Scientist: The target is an HTH luxR-type domain-containing protein from Bradyrhizobium, possibly just one domain of it: MSPREKRLLRRLAQGKTDRKIAAEIGGRQDQIALQRHRLIERLQIRSQEQLEALAEEFAGWPERTGDGKPESGRRQP

The starting design is a 73-residue minibinder: SEEFEFEFTEEDEREARGASPEVRRHVAAIRRARSREATLRAIIRLSNVGTPDAKRLARRLLREYREQRRRAA

Predicted starting complex, target first:
Amino acid sequence: MSPREKRLLRRLAQGKTDRKIAAEIGGRQDQIALQRHRLIERLQIRSQEQLEALAEEFAGWPERTGDGKPESGRRQP
Amino acid sequence: SEEFEFEFTEEDEREARGASPEVRRHVAAIRRARSREATLRAIIRLSNVGTPDAKRLARRLLREYREQRRRAA
């Protein structure tokens, strides 16, 4: 999985819109939408739980900063 | 090496034993997986069978995988 795909996967797990993802990792909103569709198809993602599990495995989500406690993202409700 | 052994509970074993042949084939694929990636992808394939039994078992296995992975890390 490429570095860009990992950045995309992580932000999908965070629940971000394509517009916000484009602002954070670069590209146009429609490019992000295409890349998202391709990634979802390739990984066969059909649920939020599957998306989160894949992001944990491949994209370093949530961040782990040395205390062993899992975080679901610092800015999420 | 990076081998990973997924642990089925007795409840998982019982549910798999009563499942359709297709679900049981996917459970066997999960048992044969030797890495975290292979295990996770096999659980997702089980979920994508799409029957209520496959979805229910896969959801439980996915939660157990995430817990076991976290404890092993």
């Amino acid at each position: 999985m490429s570095p860009r795909e990992k950045r995309l996967l992580r932000r999908l797990a965070q629940g971000k819109t394509d517009r916000k993802i484009a602002a954070e990792i670069g590209g146009r909103q429609d490019q992000i939408a295409l890349q998202r569709h391709r990634l979802i198809e390739r990984l066969q993602i059909r649920s939020q739980e599957q998306l989160e599990a894949l992001a944990e495995e491949f994209a370093g989500w949530p961040e782990r900063t040395g205390d062993g406690k899992p975080e679901s993202g610092r800015r999420q409700p | 090496s990076e081998e990973f052994e997924f642990e089925f509970t007795e409840e998982d074993e019982r549910e798999a034993r009563g499942a359709s042949p297709e679900v049981r084939r996917h459970v066997a694929a999960i048992r044969r997986a030797r890495s975290r990636e292979a295990t996770l992808r096999a659980i997702i394939r089980l979920s994508n069978v799409g029957t209520p039994d496959a979805k229910r078992l896969a959801r439980r296995l996915l939660r157990e995988y995430r817990e076991q992975r976290r404890r092993a890390a």

Where do they meet?

Colleague: Every structure and outcome here is computed, not measured. Binder helix 3 lays Leu40 and Ile44 against a patch around target Leu54. From helix 4, binder Arg59, Arg66 and Arg69 form salt bridges along the target's acidic Glu49, Glu52, Glu56 and Glu57.

Scientist: Is binding stronger or weaker with N48D/L62H?

Colleague: Far weaker, by prediction. Binder Asn48 hydrogen-bonds to the backbone of target Gln44, and binder Leu62 rests against target Glu49 and Gln50. Aspartate cannot donate that bond and histidine is more polar than leucine, so either swap could hurt. The variant has no reliable placement.

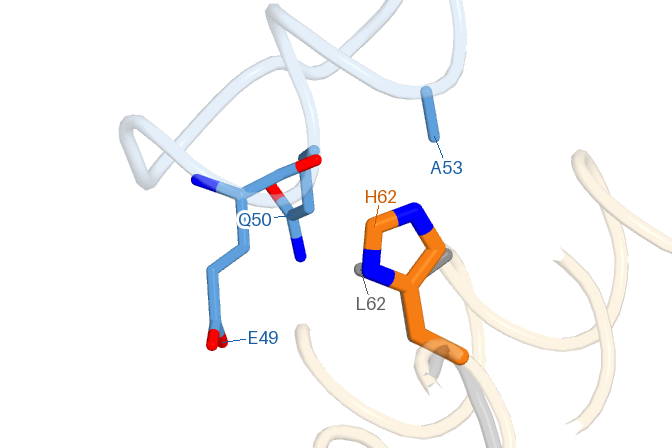
L62H overlaid on the earlier pose, with the old side chain gray, the new one orange, and target Glu49, Gln50 and Ala53 blue. In every panel, a dashed line is a polar contact in that particular model; a bond that most other predictions lack is treated as absent in the text.

Scientist: Does R41F, on helix 3, favour or disfavour binding?

Colleague: It greatly favours predicted binding and is kept. Arginine only grazes target Arg42 and Leu43, whereas phenylalanine nestles against target Leu43, Leu54 and Phe58. That hydrophobic patch probably suits a ring better than a charge.

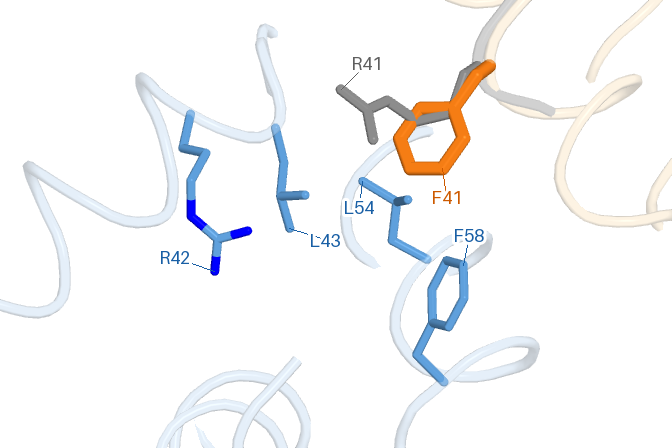
R41F beside target Arg42, Leu43, Leu54 and Phe58.

Scientist: Does F41Y/R45L strengthen binding?

Colleague: No, modelled binding gets much weaker. Tyrosine gives up phenylalanine's packing and just brushes target Leu43. Binder position 45 hardly reaches target Gln44 before or after. This step cannot separate the two swaps.

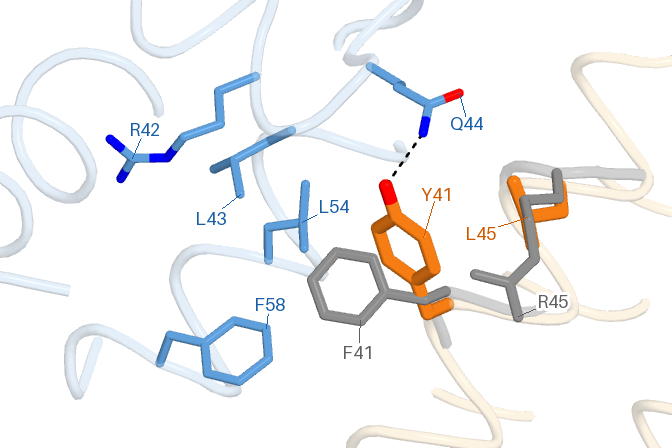
F41Y/R45L near target Leu43, Gln44, Leu54 and Phe58.

Scientist: How does N48Q stack up against the best design so far?

Colleague: Roughly level in the predictions, so it isn't kept. Asparagine here hydrogen-bonds to target Gln44 and Arg46, while the longer glutamine simply leans on Gln44. Binder Arg59 also loses its salt bridge to target Glu49, at little apparent cost.

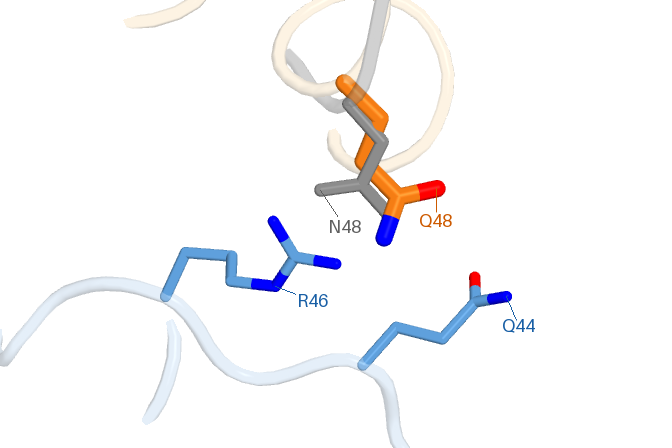
N48Q beside target Gln44 and Arg46.

Scientist: Is it a worse binder after S1D/N48Q?

Colleague: Yes, it is predicted to bind worse. Binder Gln48 bonds to target Gln44's backbone but leaves Arg46. The Arg59 bridge goes again, and binder Phe41 loses target Leu43. The previous step points suspicion at S1D, but that loop position makes no steady contact either way, so the mechanism is unclear.

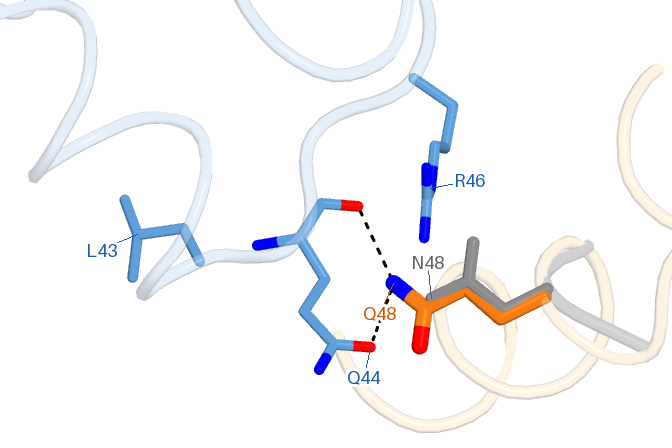
N48Q beside target Leu43, Gln44 and Arg46.

Scientist: Would you expect S47Y/N48Q to destabilise the complex?

Colleague: No, it is likely stabilised, and both swaps carry forward. On helix 3, binder position 47 trades a hydrogen bond with target Gln50 for packing against target Arg46. Binder Gln48 touches target Gln44 and Arg46, and the Arg59 bridge is lost. Since N48Q alone is neutral, the ring lying against arginine plausibly supplies the gain.

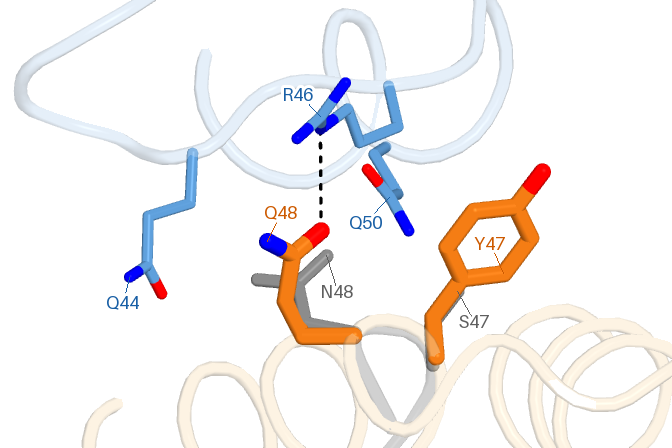
S47Y/N48Q with target Gln44, Arg46 and Gln50.

Scientist: Stronger or weaker with L62E/R66Q?

Colleague: Predicted binding is much weaker, with no dependable arrangement. Binder Arg66 bridges target Glu52 and Glu56 and lies against Ala53. Glutamine removes its charge, while binder Glu62 would put an acid near target Glu49. Both seem ill suited to an acidic surface.

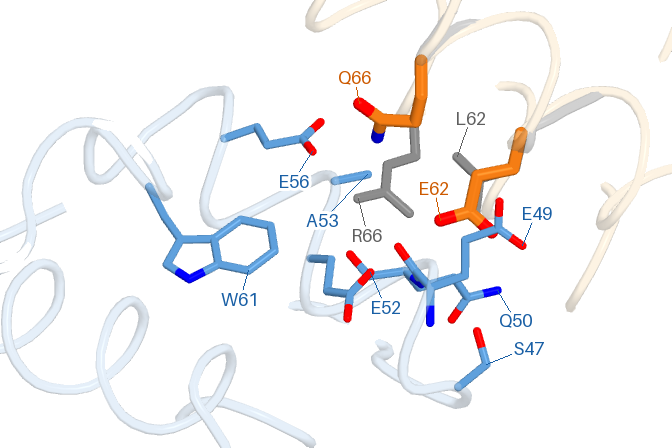
L62E/R66Q overlaid on the earlier pose, near target Glu49, Gln50, Glu52 and Glu56.

Scientist: Does R36K/R66Y help or hinder binding?

Colleague: It severely hinders modelled binding, leaving the placement uncertain. Binder Arg36, on helix 3, pairs with target Glu57, and lysine at least keeps that charge. Tyrosine cannot replace Arg66's salt bridges, though neither swap is isolated.

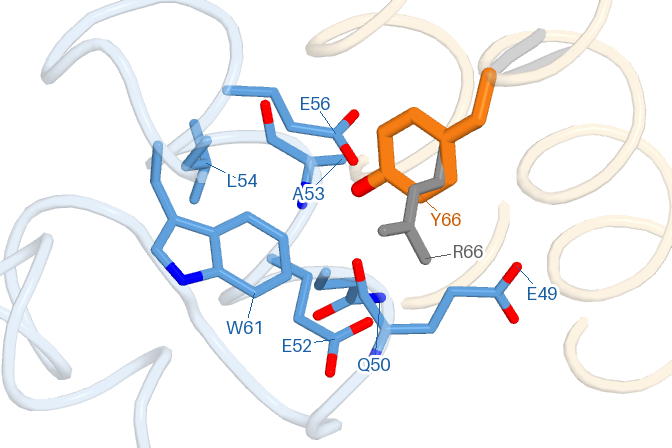
R66Y overlaid on the earlier pose, near target Glu52, Ala53 and Glu56.

Scientist: Does Y47W/R66K tighten binding?

Colleague: No, it is expected to be far weaker, and no clear pose emerges. Tryptophan enlarges the ring that meets target Arg46, and lysine shortens the reach toward target Glu52 and Glu56. Either might be responsible.

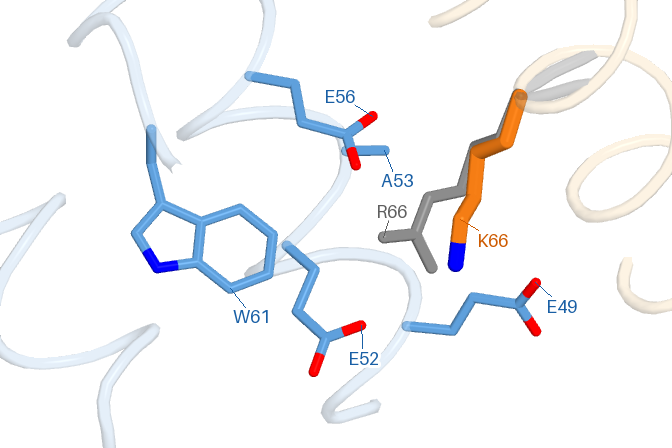
R66K overlaid on the earlier pose, near target Glu49, Glu52 and Glu56.

Scientist: How does R66K alone compare with the best design so far?

Colleague: Far behind in predicted binding, again without a trustworthy pose. So positive charge is not enough. Arginine's broad guanidinium group can probably span target Glu52 and Glu56 in a way lysine's single amine cannot.

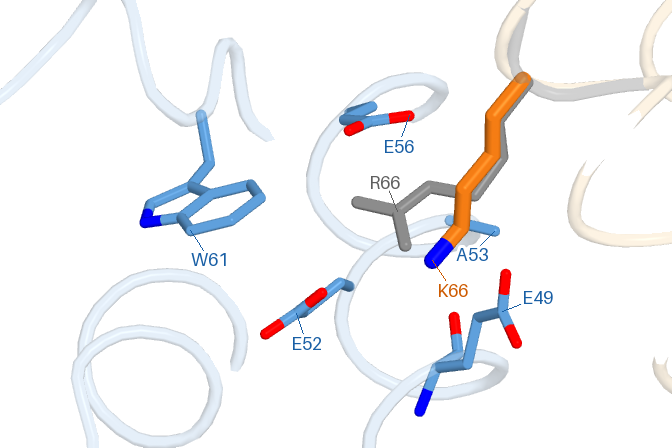
R66K overlaid on the earlier pose, near target Glu52, Ala53 and Glu56.

Scientist: Does S1D/E37Q make it a worse binder?

Colleague: No, it is predicted to bind better, and both swaps stay. Binder Glu37, on helix 3, sits near the like charge of target Glu57. Glutamine hydrogen-bonds to that residue instead, still packing against it and target Phe58. Relieved repulsion is plausible, but E37Q is not isolated, and binder Asp1 now brings its own negative charge near Glu57.

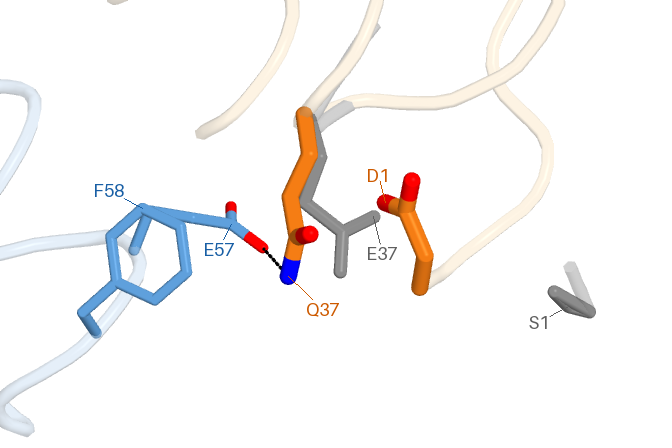
S1D/E37Q with target Glu57 and Phe58.

Scientist: Would F41Y by itself destabilise the complex?

Colleague: No, stability likely stays the same, and phenylalanine remains. Tyrosine holds target Leu54 and Phe58 but loses Leu43, while binder Arg63 gains a bridge to target Glu49. The earlier F41Y/R45L loss may therefore reflect R45L, the combination or the different background.

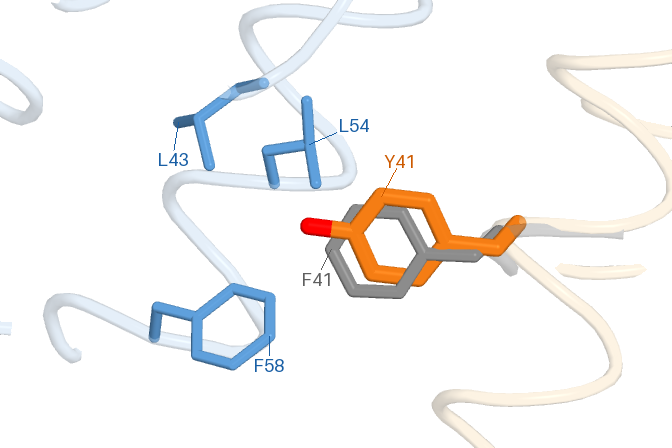
F41Y beside target Leu43, Leu54 and Phe58.

Scientist: Which word fits R45Y/Y47Q, stronger or weaker?

Colleague: Weaker, as modelled. Binder Tyr45 meets target Gln44 more fully than arginine does, and binder Gln47 hydrogen-bonds to target Gln50. The ring against target Arg46 is gone, though, which may outweigh both gains.

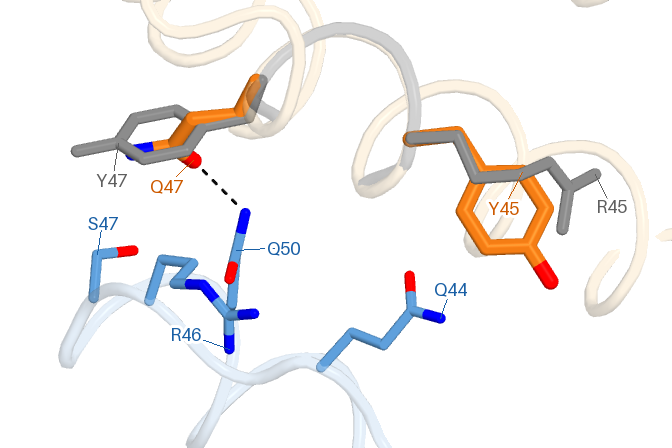
R45Y/Y47Q with target Gln44, Arg46 and Gln50.

Scientist: Is I44F/L62I favourable or unfavourable?

Colleague: Very unfavourable for predicted binding. Binder position 44 keeps target Gln50 and Leu54 but loses Gln44, while position 62 keeps the same partners. Target Glu57 gains contacts with binder Leu40 and Tyr65 but loses its bond to binder Gln37. The new shapes may shift the helices, though the contacts don't clearly explain so large a drop.

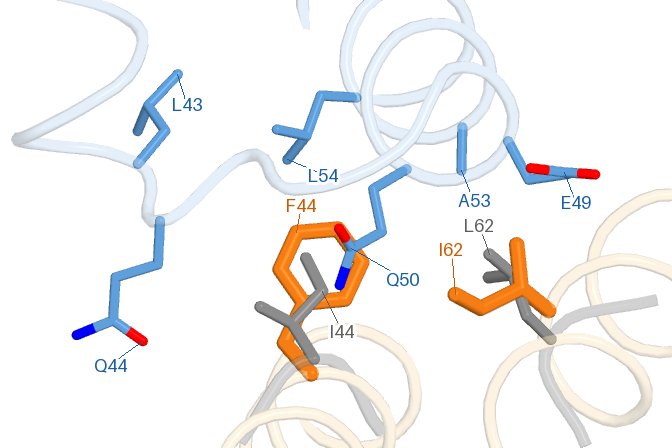
I44F/L62I near target Gln44, Glu49, Gln50 and Leu54.

Scientist: Does L62A/R66I improve binding?

Colleague: No, computed binding falls sharply, with no settled pose. Alanine offers less surface than leucine to target Glu49 and Gln50, and isoleucine cannot form salt bridges with target Glu52 and Glu56. Both may loosen helix 4's hold.

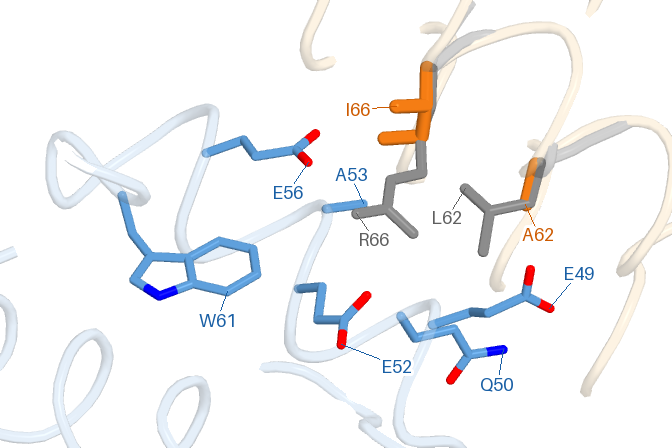
L62A/R66I overlaid on the earlier pose, near target Glu49, Gln50, Glu52 and Glu56.

Scientist: Where does Q37Y stand against the best design so far?

Colleague: Far behind, by prediction. Tyrosine keeps target Phe58 but loses glutamine's bond and packing with target Glu57. Binder Arg36 also stops packing against Glu57, and binder Arg69 loses its bond to target Glu56's backbone. The ring may be too bulky for this polar network, and binder Asp1 no longer being near Glu57 doesn't compensate.

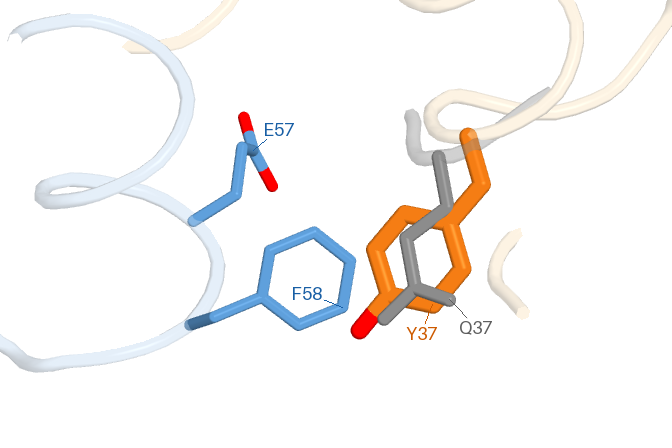
Q37Y beside target Glu57 and Phe58.

Scientist: Is binding worse after D1A/Y47L?

Colleague: Yes, it is predicted to be far worse, with no reliable placement. Alanine removes a like charge near target Glu57, which ought to be harmless, so losing the ring against target Arg46 is the likelier cause. The paired swaps leave that unproven.

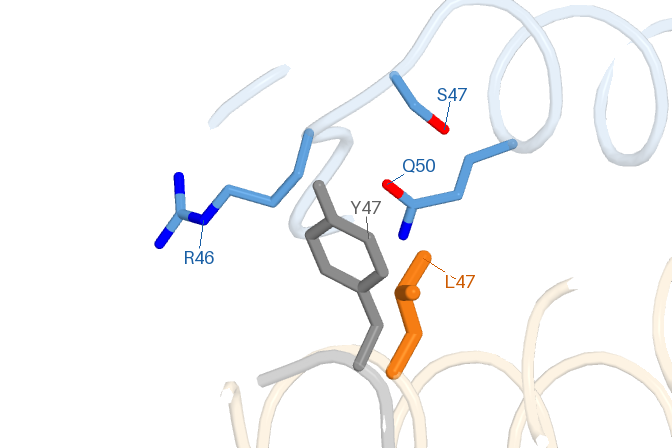
Y47L overlaid on the earlier pose, near target Arg46, Ser47 and Gln50.

Scientist: Which design is best overall?

Colleague: The one carrying S1D/E37Q/R41F/S47Y/N48Q, with a confidently modelled interface and far better predicted binding than the start: DEEFEFEFTEEDEREARGASPEVRRHVAAIRRARSRQATLFAIIRLYQVGTPDAKRLARRLLREYREQRRRAA

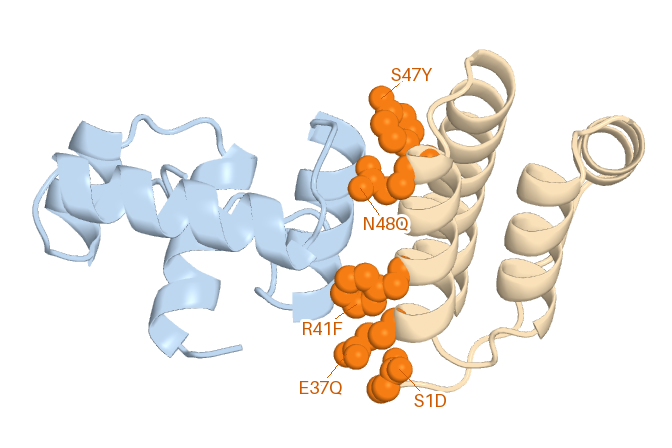
The final complex, with the target pale blue, the binder pale orange and side chains that differ from the start as orange spheres.

Scientist: So what does this target want from a binder?

Colleague: The predictions favour a hydrophobic centre on helix 3, with binder Leu40, Ile44 and an aromatic ring at 41 covering target Leu43, Leu54 and Phe58. Beside it, they favour binder Tyr47 against target Arg46, and a neutral amide at binder position 37 bonding to target Glu57. Binder position 48 accepts asparagine or glutamine.

Along the target's acidic stretch, the favoured design keeps binder Arg36, Arg66 and Arg69, while Arg59's bridge appears dispensable. The evidence is clearest for Arg66, where even lysine fares badly. Avoid replacing it or putting tyrosine at 37. Be wary, too, of changing binder Ile44, Tyr47 or Leu62, although those warnings rest only on paired swaps.